# Mutating an antibody Fv against a bacterial GIY-YIG domain protein

A loop proline, touched by both antibody chains, marks the site on the target, a bacterial GIY-YIG domain-containing protein. Every structure and binding effect described here is computed, and however reasonable it looks, none has been measured.

Target sequence: MRHSYVYILINETNTVLYIGVTNNLIKRIYQHKMKLASGFTSKYNVNKLIYYEIYEDITEAIKREKQLKGGSRKKKIDLIIKSNPNFTDLYQEIASS

Starting Fv: VH: QVQLVQSGAEVKKPGASVKVSCKASGYIIASYLMNWMRQAPGQGLEWMGWILQLEDLTKYADKFQGRVTFTLDTSISTAYMELSRLRSDDTAVYYCARLANYSTAFGYWGQGTLVTVSS VL: DVVMTQSPLSLPVTLGQPASISCRSSQSVVDIYGNTNLHWYLQKPGQSPQLLIYKVSNRVSGVPDRFSGSGSGTDFTLKISRVEAEDVGVYYCMQFTDATFTFGQGTKLEIK

Structure prediction before any mutation:
């Protein structure tokens, strides 16, 4: 059974957020970093992984993605700060494990 | 290299306010949490809160809510902590600090600012 | 609120002997990614605190290997295998959860 992931990316200046969902987090973030993914993240250089959640049910992951997209920027930042207050790129850790 | 340099010692009377500055160099101050701690003479460290200017967010420890205000002036890379309605038990060394890049630990500290509140 | 409890609060040690400092949290300090956000600081006399160990057991660059951290759950330990004169000061554990930080009371290490 594959896991589903809801994730948040930010650009280098910490000004532009992107929320997505995937069944392969490592591969998807690599695609964003190499600009092989959607035009938005490629165009605005949004490729730093600062937050993710793991779901066994893709339907719950999609619901969560919509909830996050509908929320304010402040709510998203508040959520991120609880676990990653330094806005560290989490990709290196997940890619090396 | 990250450096935090604080303003000099202050002597205040009860009921006054104090504003301590923390000038940062070596990074963009608005993009990272700036934390404030204090330490009364002979006592332990106490976290007061943080500011993240880029998001216009602050967090104050419950003990200080309503008496403390954090601000930044990004044009001079300087954070400020203002504590109002001072009491004698607010006598302490006040520190600013920033997280290390790799953890939720304070990797960079100011030199401390002694604030003395006496009648 | 998370309460951090250190013991002992005063630790006289003979030069060259080992020292051990305990830190206990009132609840888990493990985040949603499995990181244990428990850190150790040393404040030498007249100085600002300095980070020694982050995330339980990771020494900061330049910290001697006679310092080691361990623990899991809510119980954590800082050990100094052979105390030197430069190790004198107050040791603090600190946690991060829910966007807040909490220090232990401190342990004053002295050479007797």
């Amino acid at each position: 059974m594959r896991h589903s992931y809801v994730y948040i990316l930010i650009n280098e200046t910490n000004t532009v957020l992107y929320i997505g969902v995937t069944n392969n987090l490592i591969k998807r973030i690599y695609q964003h970093k190499m600009k092989l993914a959607s035009g938005f993240t490629s165009k605005y250089n949004v490729n730093k992984l600062i937050y993710y959640e793991i779901y066994e049910d893709i339907t719950e992951a999609i619901k969560r993605e919509k909830q996050l997209k509908g929320g304010s920027r402040k709510k998203k930042i508040d959520l991120i700060i609880k676990s990653n207050p330094n806005f560290t790129d989490l990709y290196q850790e997940i890619a090396s494990s | 290299q990250v450096q935090l340099v604080q303003s000099g010692a202050e002597v205040k009377k009860p009921g006054a306010s104090v504003k301590v500055s923390c000038k940062a160099s070596g990074y963009i101050i608005a993009s990272y949490l700036m934390n404030w701690m204090r330490q009364a003479p002979g006592q332990g460290l106490e976290w007061m809160g943080w500011i993240l200017q880029l998001e216009d967010l602050t967090k104050y420890a419950d003990k200080f809510q309503g008496r403390v205000t954090f601000t930044l002036d990004t044009s001079i890379s300087t954070a400020y902590m203002e504590l109002s309605r001072l009491r004698s038990d607010d006598t302490a060394v006040y520190y600013c600090a920033r997280l290390a890049n790799y953890s939720t630990a304070f990797g960079y500290w100011g030199q401390g600012t002694l604030v003395t509140v006496s009648s | 609120d998370v309460v951090m409890t250190q013991s002992p609060l005063s630790l006289p040690v003979t030069l060259g002997q080992p020292a051990s400092i305990s830190c206990r949290s009132s609840q888990s300090v493990v985040d949603i990614y499995g990181n244990t956000n428990l850190h150790w600081y040393l404040q030498k006399p007249g100085q600002s605190p300095q980070l020694l160990i982050y995330k339980v057991s990771n020494r900061v660059s330049g910290v001697p290997d006679r310092f080691s951290g361990s623990g899991s759950g809510t119980d954590f330990t800082l050990k100094i295998s052979r105390v030197e004169a430069e190790d004198v000061g107050v040791y603090y554990c600190m946690q991060f959860t829910d966007a807040t930080f909490t220090f232990g009371q401190g342990t004053k290490l002295e050479i007797k």

Numbering is sequential along each chain and follows no antibody scheme. Binder residues carry a VH or VL label, and unlabelled residues belong to the target. At the outset, Pro85 lies against VH Leu99, VH Thr104 and VL Phe96. Each step mutates the parent, the best design so far.

## 1. VH Glu55 to Trp, VH Leu57 to Asp, VL Ile32 to Trp, VL Phe96 to Asn

These four mutations sharply reduce predicted binding. They remove a salt bridge to Arg73 and replace side chains resting against Lys74, Ile77, Tyr51 and Pro85. The complex cannot be modelled reliably, so the new contacts are unknown and no single mutation can be blamed.

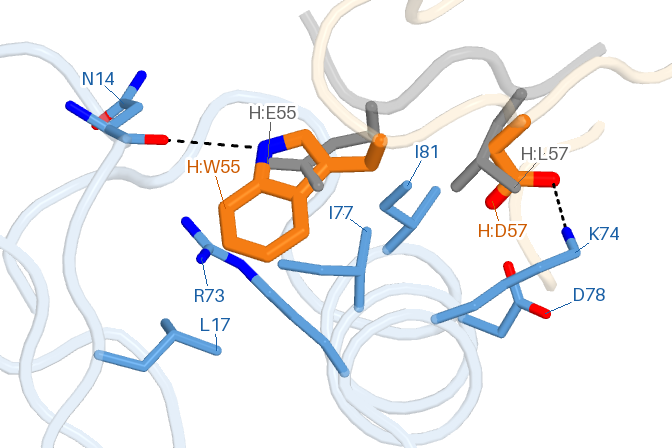
VH Glu55 to Trp and VH Leu57 to Asp, with old side chains gray, new ones orange, and target residues including Arg73, Lys74 and Ile77 blue. The close-ups each come from a single predicted structure, whose polar contacts are dashed; only those that persist from model to model count as bonds in the text.

## 2. VH Asn101 to Ser, VL Ala99 to Gly

With this pair, predicted binding is essentially unchanged, and the parent stays. VH residue 101 hydrogen-bonds to Asn86 and Thr88 through its backbone, which probably explains why serine serves equally well. VL residue 99 only grazes Ile81 and Lys82 in either form.

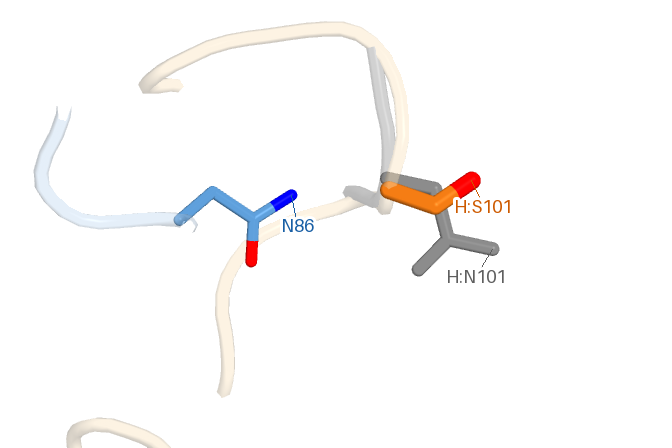
VH Asn101 to Ser, shown with Asn86.

## 3. VH Leu52 to Ala, VL Phe96 to Arg

The predicted effect of these two mutations is strongly negative, and no dependable binding geometry emerges. Alanine shortens the side chain that meets Phe87, while arginine puts a positive charge where a ring lay against Lys82 and Pro85. Lost packing and charge repulsion are both plausible causes.

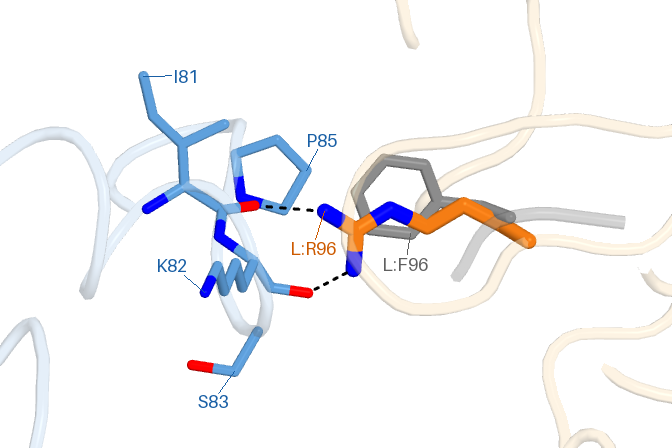
VL Phe96 to Arg beside Ile81, Lys82, Ser83 and Pro85.

## 4. VL Phe96 to Tyr

Tyrosine at this CDR-L3 position improves predicted binding. The ring stays against Pro85, gives up its packing with Lys82, and gains a hydrogen bond to the Ile81 backbone. Nearby, VL Asp31 replaces VL Ile32 against Ser83. The added hydroxyl probably helps by anchoring a ring that already suits the proline. This design becomes the parent.

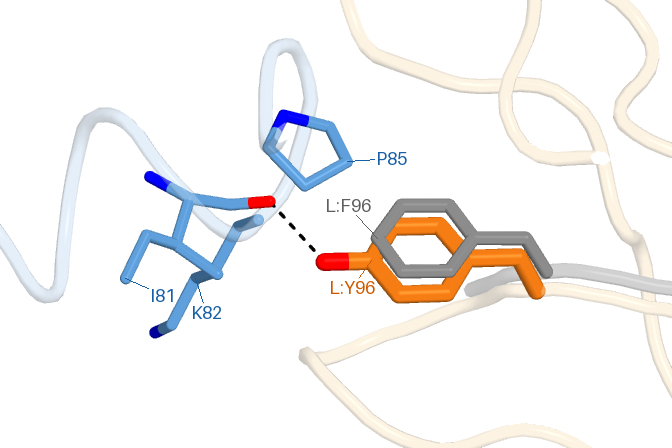
VL Phe96 to Tyr with Ile81, Lys82 and Pro85.

## 5. VH Leu52 to Pro, VH Leu54 to Trp, VH Glu55 to Asp, VH Leu57 to Met

Predicted binding is reduced by this set of CDR-H2 mutations. VH Pro52 loses contact with Phe87, although VH Trp54 now reaches it. The shorter VH Asp55 keeps the Arg73 salt bridge but leaves Ile77, and VH Met57 preserves the leucine's contacts. Poorer nonpolar packing may outweigh the contacts gained elsewhere.

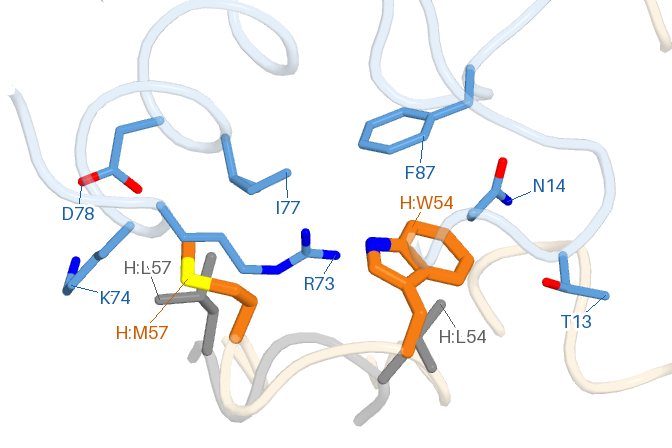
VH Leu57 to Met and VH Leu54 to Trp among Asn14, Lys74, Ile77 and Phe87.

## 6. VH Glu55 to Trp, VL Val29 to Ile

Together these mutations have a roughly neutral predicted effect, and neither is kept. VH Trp55 forfeits the salt bridge but spreads across Thr15, Leu17, Arg73 and Ile77 and hydrogen-bonds to the Asn14 backbone. The exchange may be about even. VL residue 29 has no lasting target contact before or after.

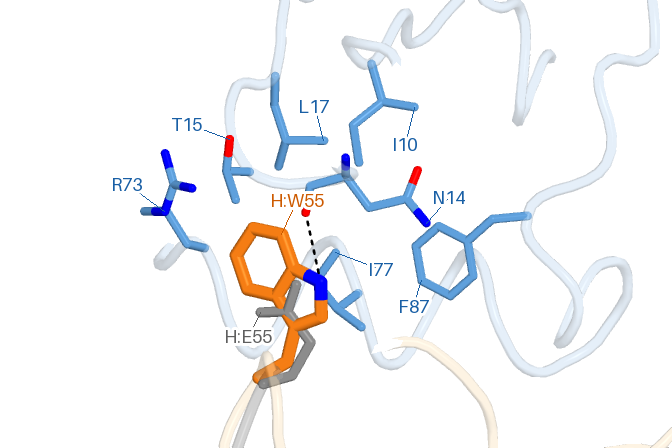
VH Glu55 to Trp with Asn14, Thr15, Leu17, Arg73 and Ile77.

## 7. VH Leu54 to Asn, VH Glu55 to Trp

For these adjacent mutations the predicted effect is positive, and both enter the parent. The tryptophan repeats its step 6 contacts and also lies against Asn14, formerly the partner of VH Leu54. VH Asn54 meets Thr15 and hydrogen-bonds to the Thr13 backbone, while VH Ser31 gains hydrogen bonds to Thr13 and Asn14. Since the tryptophan brings no gain in step 6, a polar neighbour may help it fit this polar target loop, though the asparagine is not tested alone.

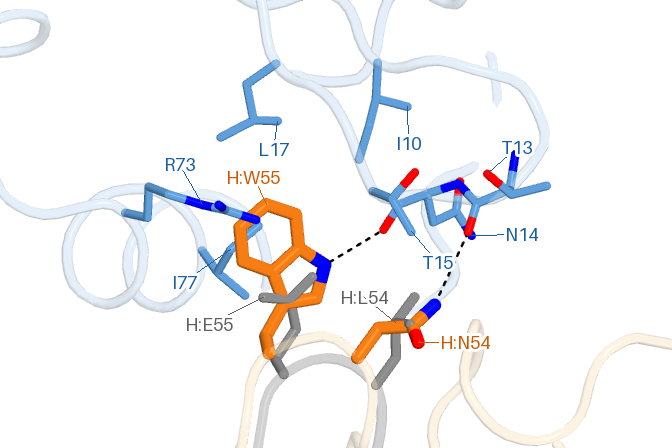
VH Glu55 to Trp and VH Leu54 to Asn near Thr13, Asn14, Thr15 and Arg73.

## 8. VL Asp31 to Trp

This CDR-L1 mutation has a negative predicted effect. The aspartate sits against Ser83, whereas the tryptophan leans on Lys82. VL Tyr33 also loses Ser83, and VH Asn54 loses its bond to Thr13. The bulky ring probably disturbs the seating of CDR-L1.

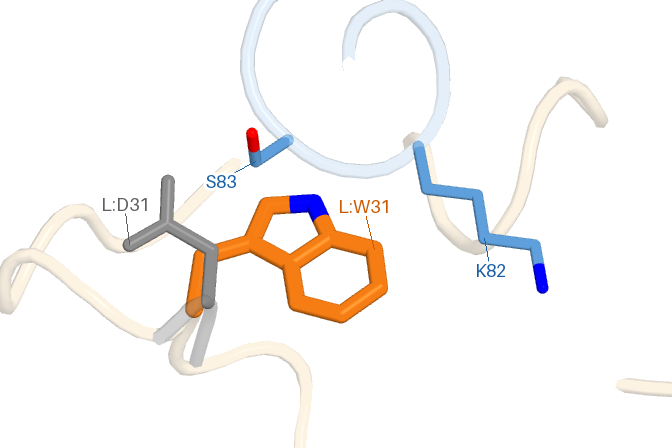
VL Asp31 to Trp beside Lys82 and Ser83.

## 9. VH Tyr102 to Gly

Removing this CDR-H3 side chain leaves predicted binding about the same, and the parent is retained. The tyrosine has no stable contact to lose, and glycine merely brushes Asn86 and Thr88. The backbone bond from VH Asn101 to Thr88 disappears at no evident cost.

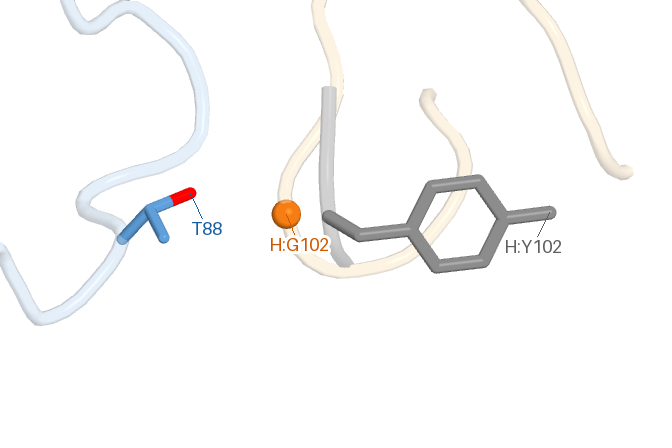
VH Tyr102 to Gly, shown with Thr88.

## 10. VH Asp56 to Thr, VH Leu57 to Gly, VH Ala100 to Leu, VL Tyr96 to Arg

Predicted binding is greatly reduced with these four mutations, and the Fv cannot be placed with confidence. They remove the charge that pairs VH Asp56 with Lys74, the leucine against Lys74 and Ile77, and the tyrosine that engages Ile81 and Pro85. VL Arg96 also accompanies the large loss in step 3, making it a suspect without isolating it.

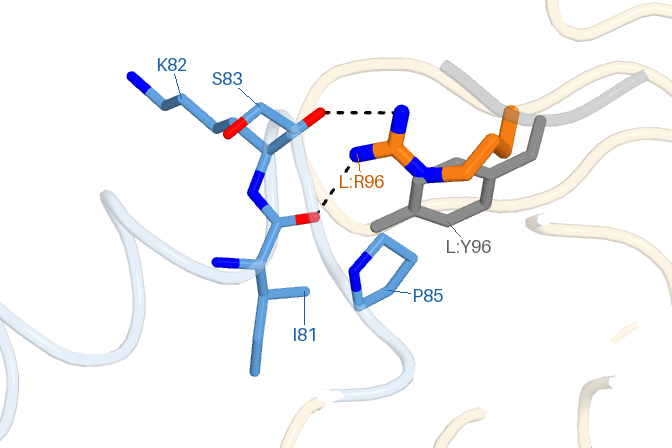
VL Tyr96 to Arg with Ile81, Lys82, Ser83 and Pro85.

## 11. VH Leu33 to Val, VH Leu52 to Ile, VH Leu57 to Lys, VL Tyr33 to Leu

This combination has a large negative predicted effect. VL Leu33 still touches Tyr52 and Ser83 but lacks the tyrosine's hydrogen bond to the Tyr52 backbone and its contact with Leu90. The VH positions keep their contacts, and new salt bridges join VH Lys57 to Asp78 and VL Asp98 to Lys82. Loss of the tyrosine is the most visible explanation, although the other mutations may contribute.

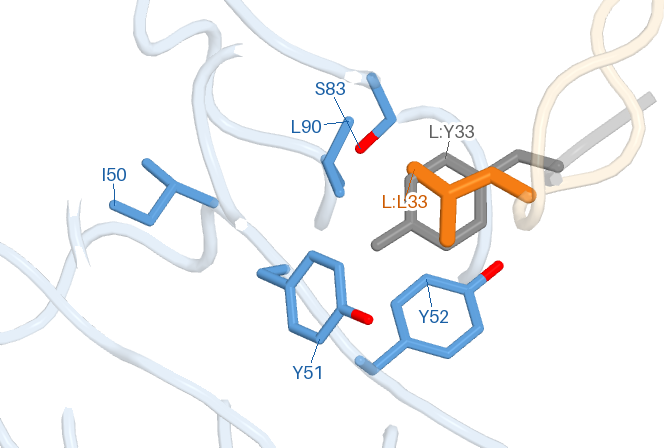
VL Tyr33 to Leu near Tyr52, Ser83 and Leu90.

## 12. VH Tyr102 to Gly, VL Tyr33 to Trp

No clear change in predicted binding follows from this pair, so it is not adopted. VL Trp33 keeps the tyrosine's contacts, including the Tyr52 backbone bond, and extends to Tyr51 and Asn84. VH Gly102 behaves as in step 9. The broader contact, even with a new hydrogen bond from VL Asn35 to Glu93, yields no net advantage.

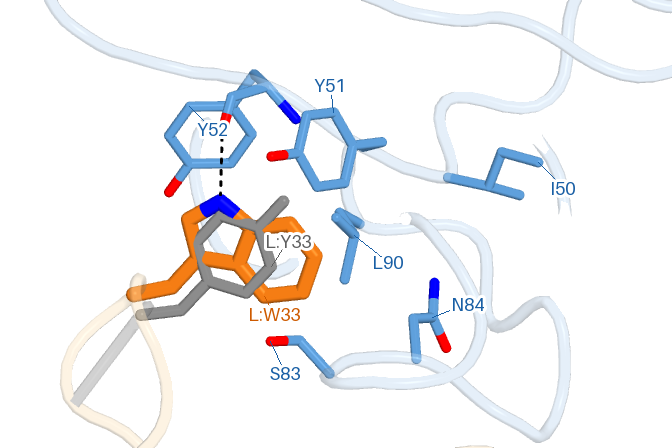
VL Tyr33 to Trp among Tyr51, Tyr52, Ser83, Asn84 and Leu90.

## 13. VH Thr58 to Ile, VL Tyr33 to Trp

The predicted effect of this pairing is about neutral, leaving the parent in place. VH residue 58 makes no persistent target contact in either form. The tryptophan again adds Tyr51 and Asn84, while the bond from VH Asn54 to Thr13 drops out.

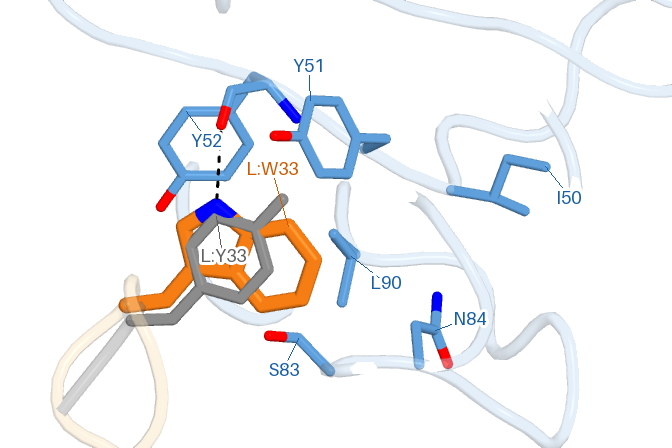
VL Tyr33 to Trp with Ile50, Tyr51, Tyr52 and Leu90.

## 14. VL Tyr33 to Trp, VL Thr97 to Ser

These two mutations leave predicted binding effectively unchanged and are set aside. The tryptophan has the same partners as in step 13. VL Ser97 skims Lys82, where threonine has no regular contact, and this seems too light a touch to matter.

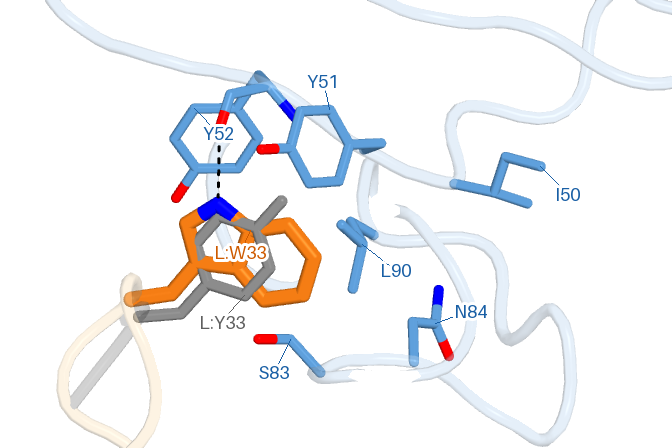
VL Tyr33 to Trp beside Tyr52, Ser83 and Asn84.

## 15. VL Asp31 to Asn

Swapping this acid for its amide makes little difference to predicted binding, and the parent stands. Packing against Ser83 gives way to a hydrogen bond with its backbone, and VL Ile32 regains Ser83, while VH Asn54 loses its Thr13 bond. Comparison with step 8 suggests that size matters more than charge here.

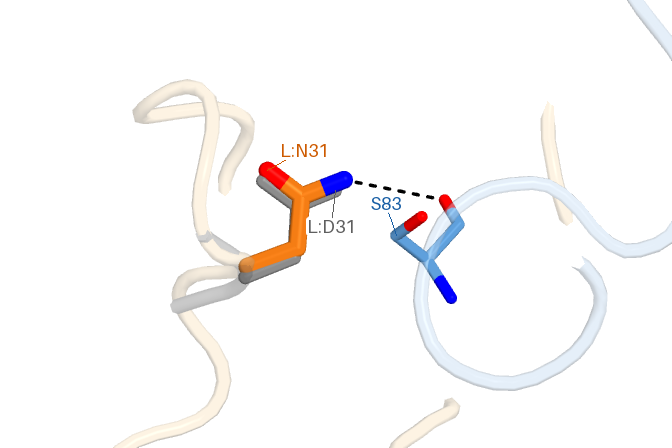
VL Asp31 to Asn, shown with Ser83.

## 16. VL Tyr33 to Trp

With the tryptophan alone, predicted binding is essentially unchanged, so tyrosine stays. The larger ring again reaches Tyr51 and Asn84. Both aromatics touch Leu90 and can donate a hydrogen bond to the Tyr52 backbone, which may be why they are interchangeable in this parent.

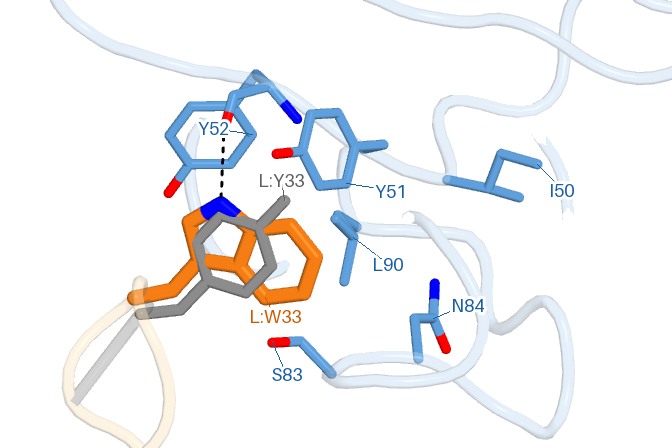
VL Tyr33 to Trp near Tyr51, Tyr52, Asn84 and Leu90.

## 17. VH Ala100 to Leu, VL Tyr33 to His

This pair reduces predicted binding. VL His33 keeps the Tyr52 backbone bond and Leu90 contact and gains Tyr51, but leaves Ser83. VH Leu100 retains its backbone bond to Asn86. Either the smaller ring or the added CDR-H3 bulk could be responsible, and the contacts do not settle which.

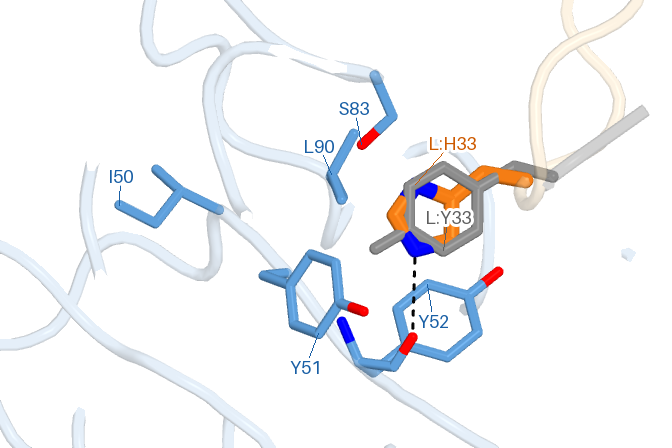
VL Tyr33 to His with Tyr51, Tyr52, Ser83 and Leu90.

## 18. VH Leu57 to Glu, VH Tyr102 to Gly, VL Asp31 to Asn, VL Tyr33 to Trp

Predicted binding is improved by these four mutations, and all are kept. VH Glu57 stays against Ile77 and turns the leucine's packing with Lys74 into a salt bridge, despite the nearby negative charge of Asp78. VL Asn31 and VL Trp33 bond to the Ser83 and Tyr52 backbones, respectively. Next to the new glycine, the VH Ser103 backbone gains a bond to Asn86, while the bonds to Thr13 from VH Asn54 and to Thr88 from VH Asn101 are lost.

Apart from the glutamate, each mutation is neutral when tried alone. The gain may therefore come from the salt bridge or from small effects acting together.

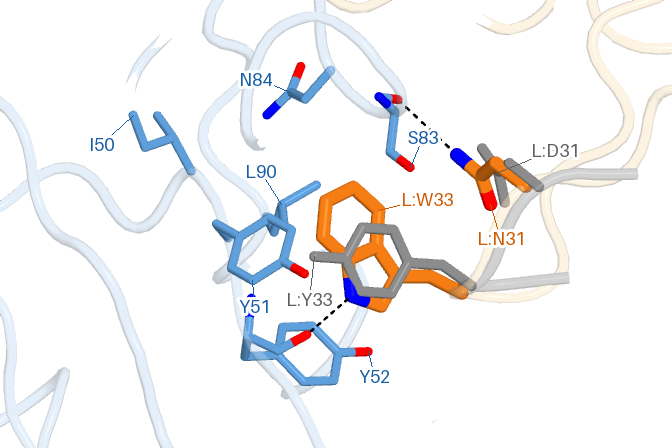
VL Tyr33 to Trp and VL Asp31 to Asn among Tyr51, Tyr52, Ser83, Asn84 and Leu90.

## The resulting design

The step 18 design is the best overall, with a confidently modelled interface and predicted binding greatly improved over the start. It carries VH Asn54, VH Trp55, VH Glu57, VH Gly102, VL Asn31, VL Trp33 and VL Tyr96.

Final Fv: VH: QVQLVQSGAEVKKPGASVKVSCKASGYIIASYLMNWMRQAPGQGLEWMGWILQNWDETKYADKFQGRVTFTLDTSISTAYMELSRLRSDDTAVYYCARLANGSTAFGYWGQGTLVTVSS VL: DVVMTQSPLSLPVTLGQPASISCRSSQSVVNIWGNTNLHWYLQKPGQSPQLLIYKVSNRVSGVPDRFSGSGSGTDFTLKISRVEAEDVGVYYCMQYTDATFTFGQGTKLEIK

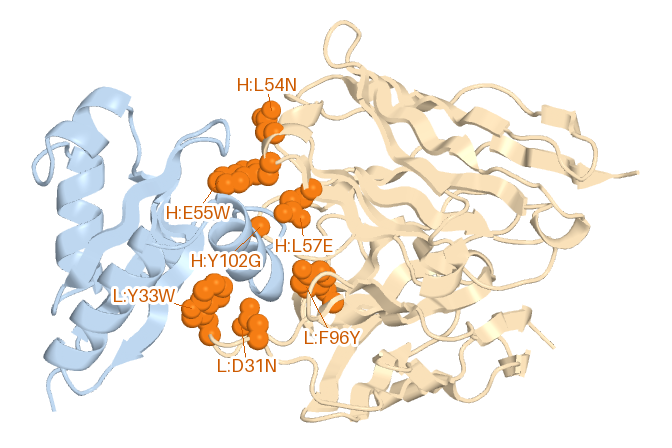
The whole final complex, with the target pale blue, the binder pale orange and side chains that differ from the start as orange spheres.

## What the target wants from a binder

The predictions favor aromatic side chains that both cover the target and hydrogen-bond to its backbone. The clearest case is VL Tyr96 at Ile81 and Pro85, the only gain traced to a single mutation. VL position 33 accepts tyrosine or tryptophan against Tyr52, Ser83 and Leu90. VH Trp55, between the Asn14 loop and the Arg73 helix, is favored when paired with VH Asn54.

Around these, the best model keeps nonpolar contacts from VH Trp50 to Ile81, VH Leu52 to Phe87 and VH Leu99 to Pro85. CDR-H3 hydrogen-bonds to Asn86 through its backbone and tolerates smaller residues at VH positions 101 and 102. A compact polar residue suits VL position 31, and glutamate at VH position 57 fits beside Lys74, at least in combination.

The predictions disfavor tryptophan at VL position 31. On weaker evidence, drawn from combined mutations, they also argue against arginine or asparagine at VL position 96, leucine or histidine at VL position 33, and alanine or proline at VH position 52.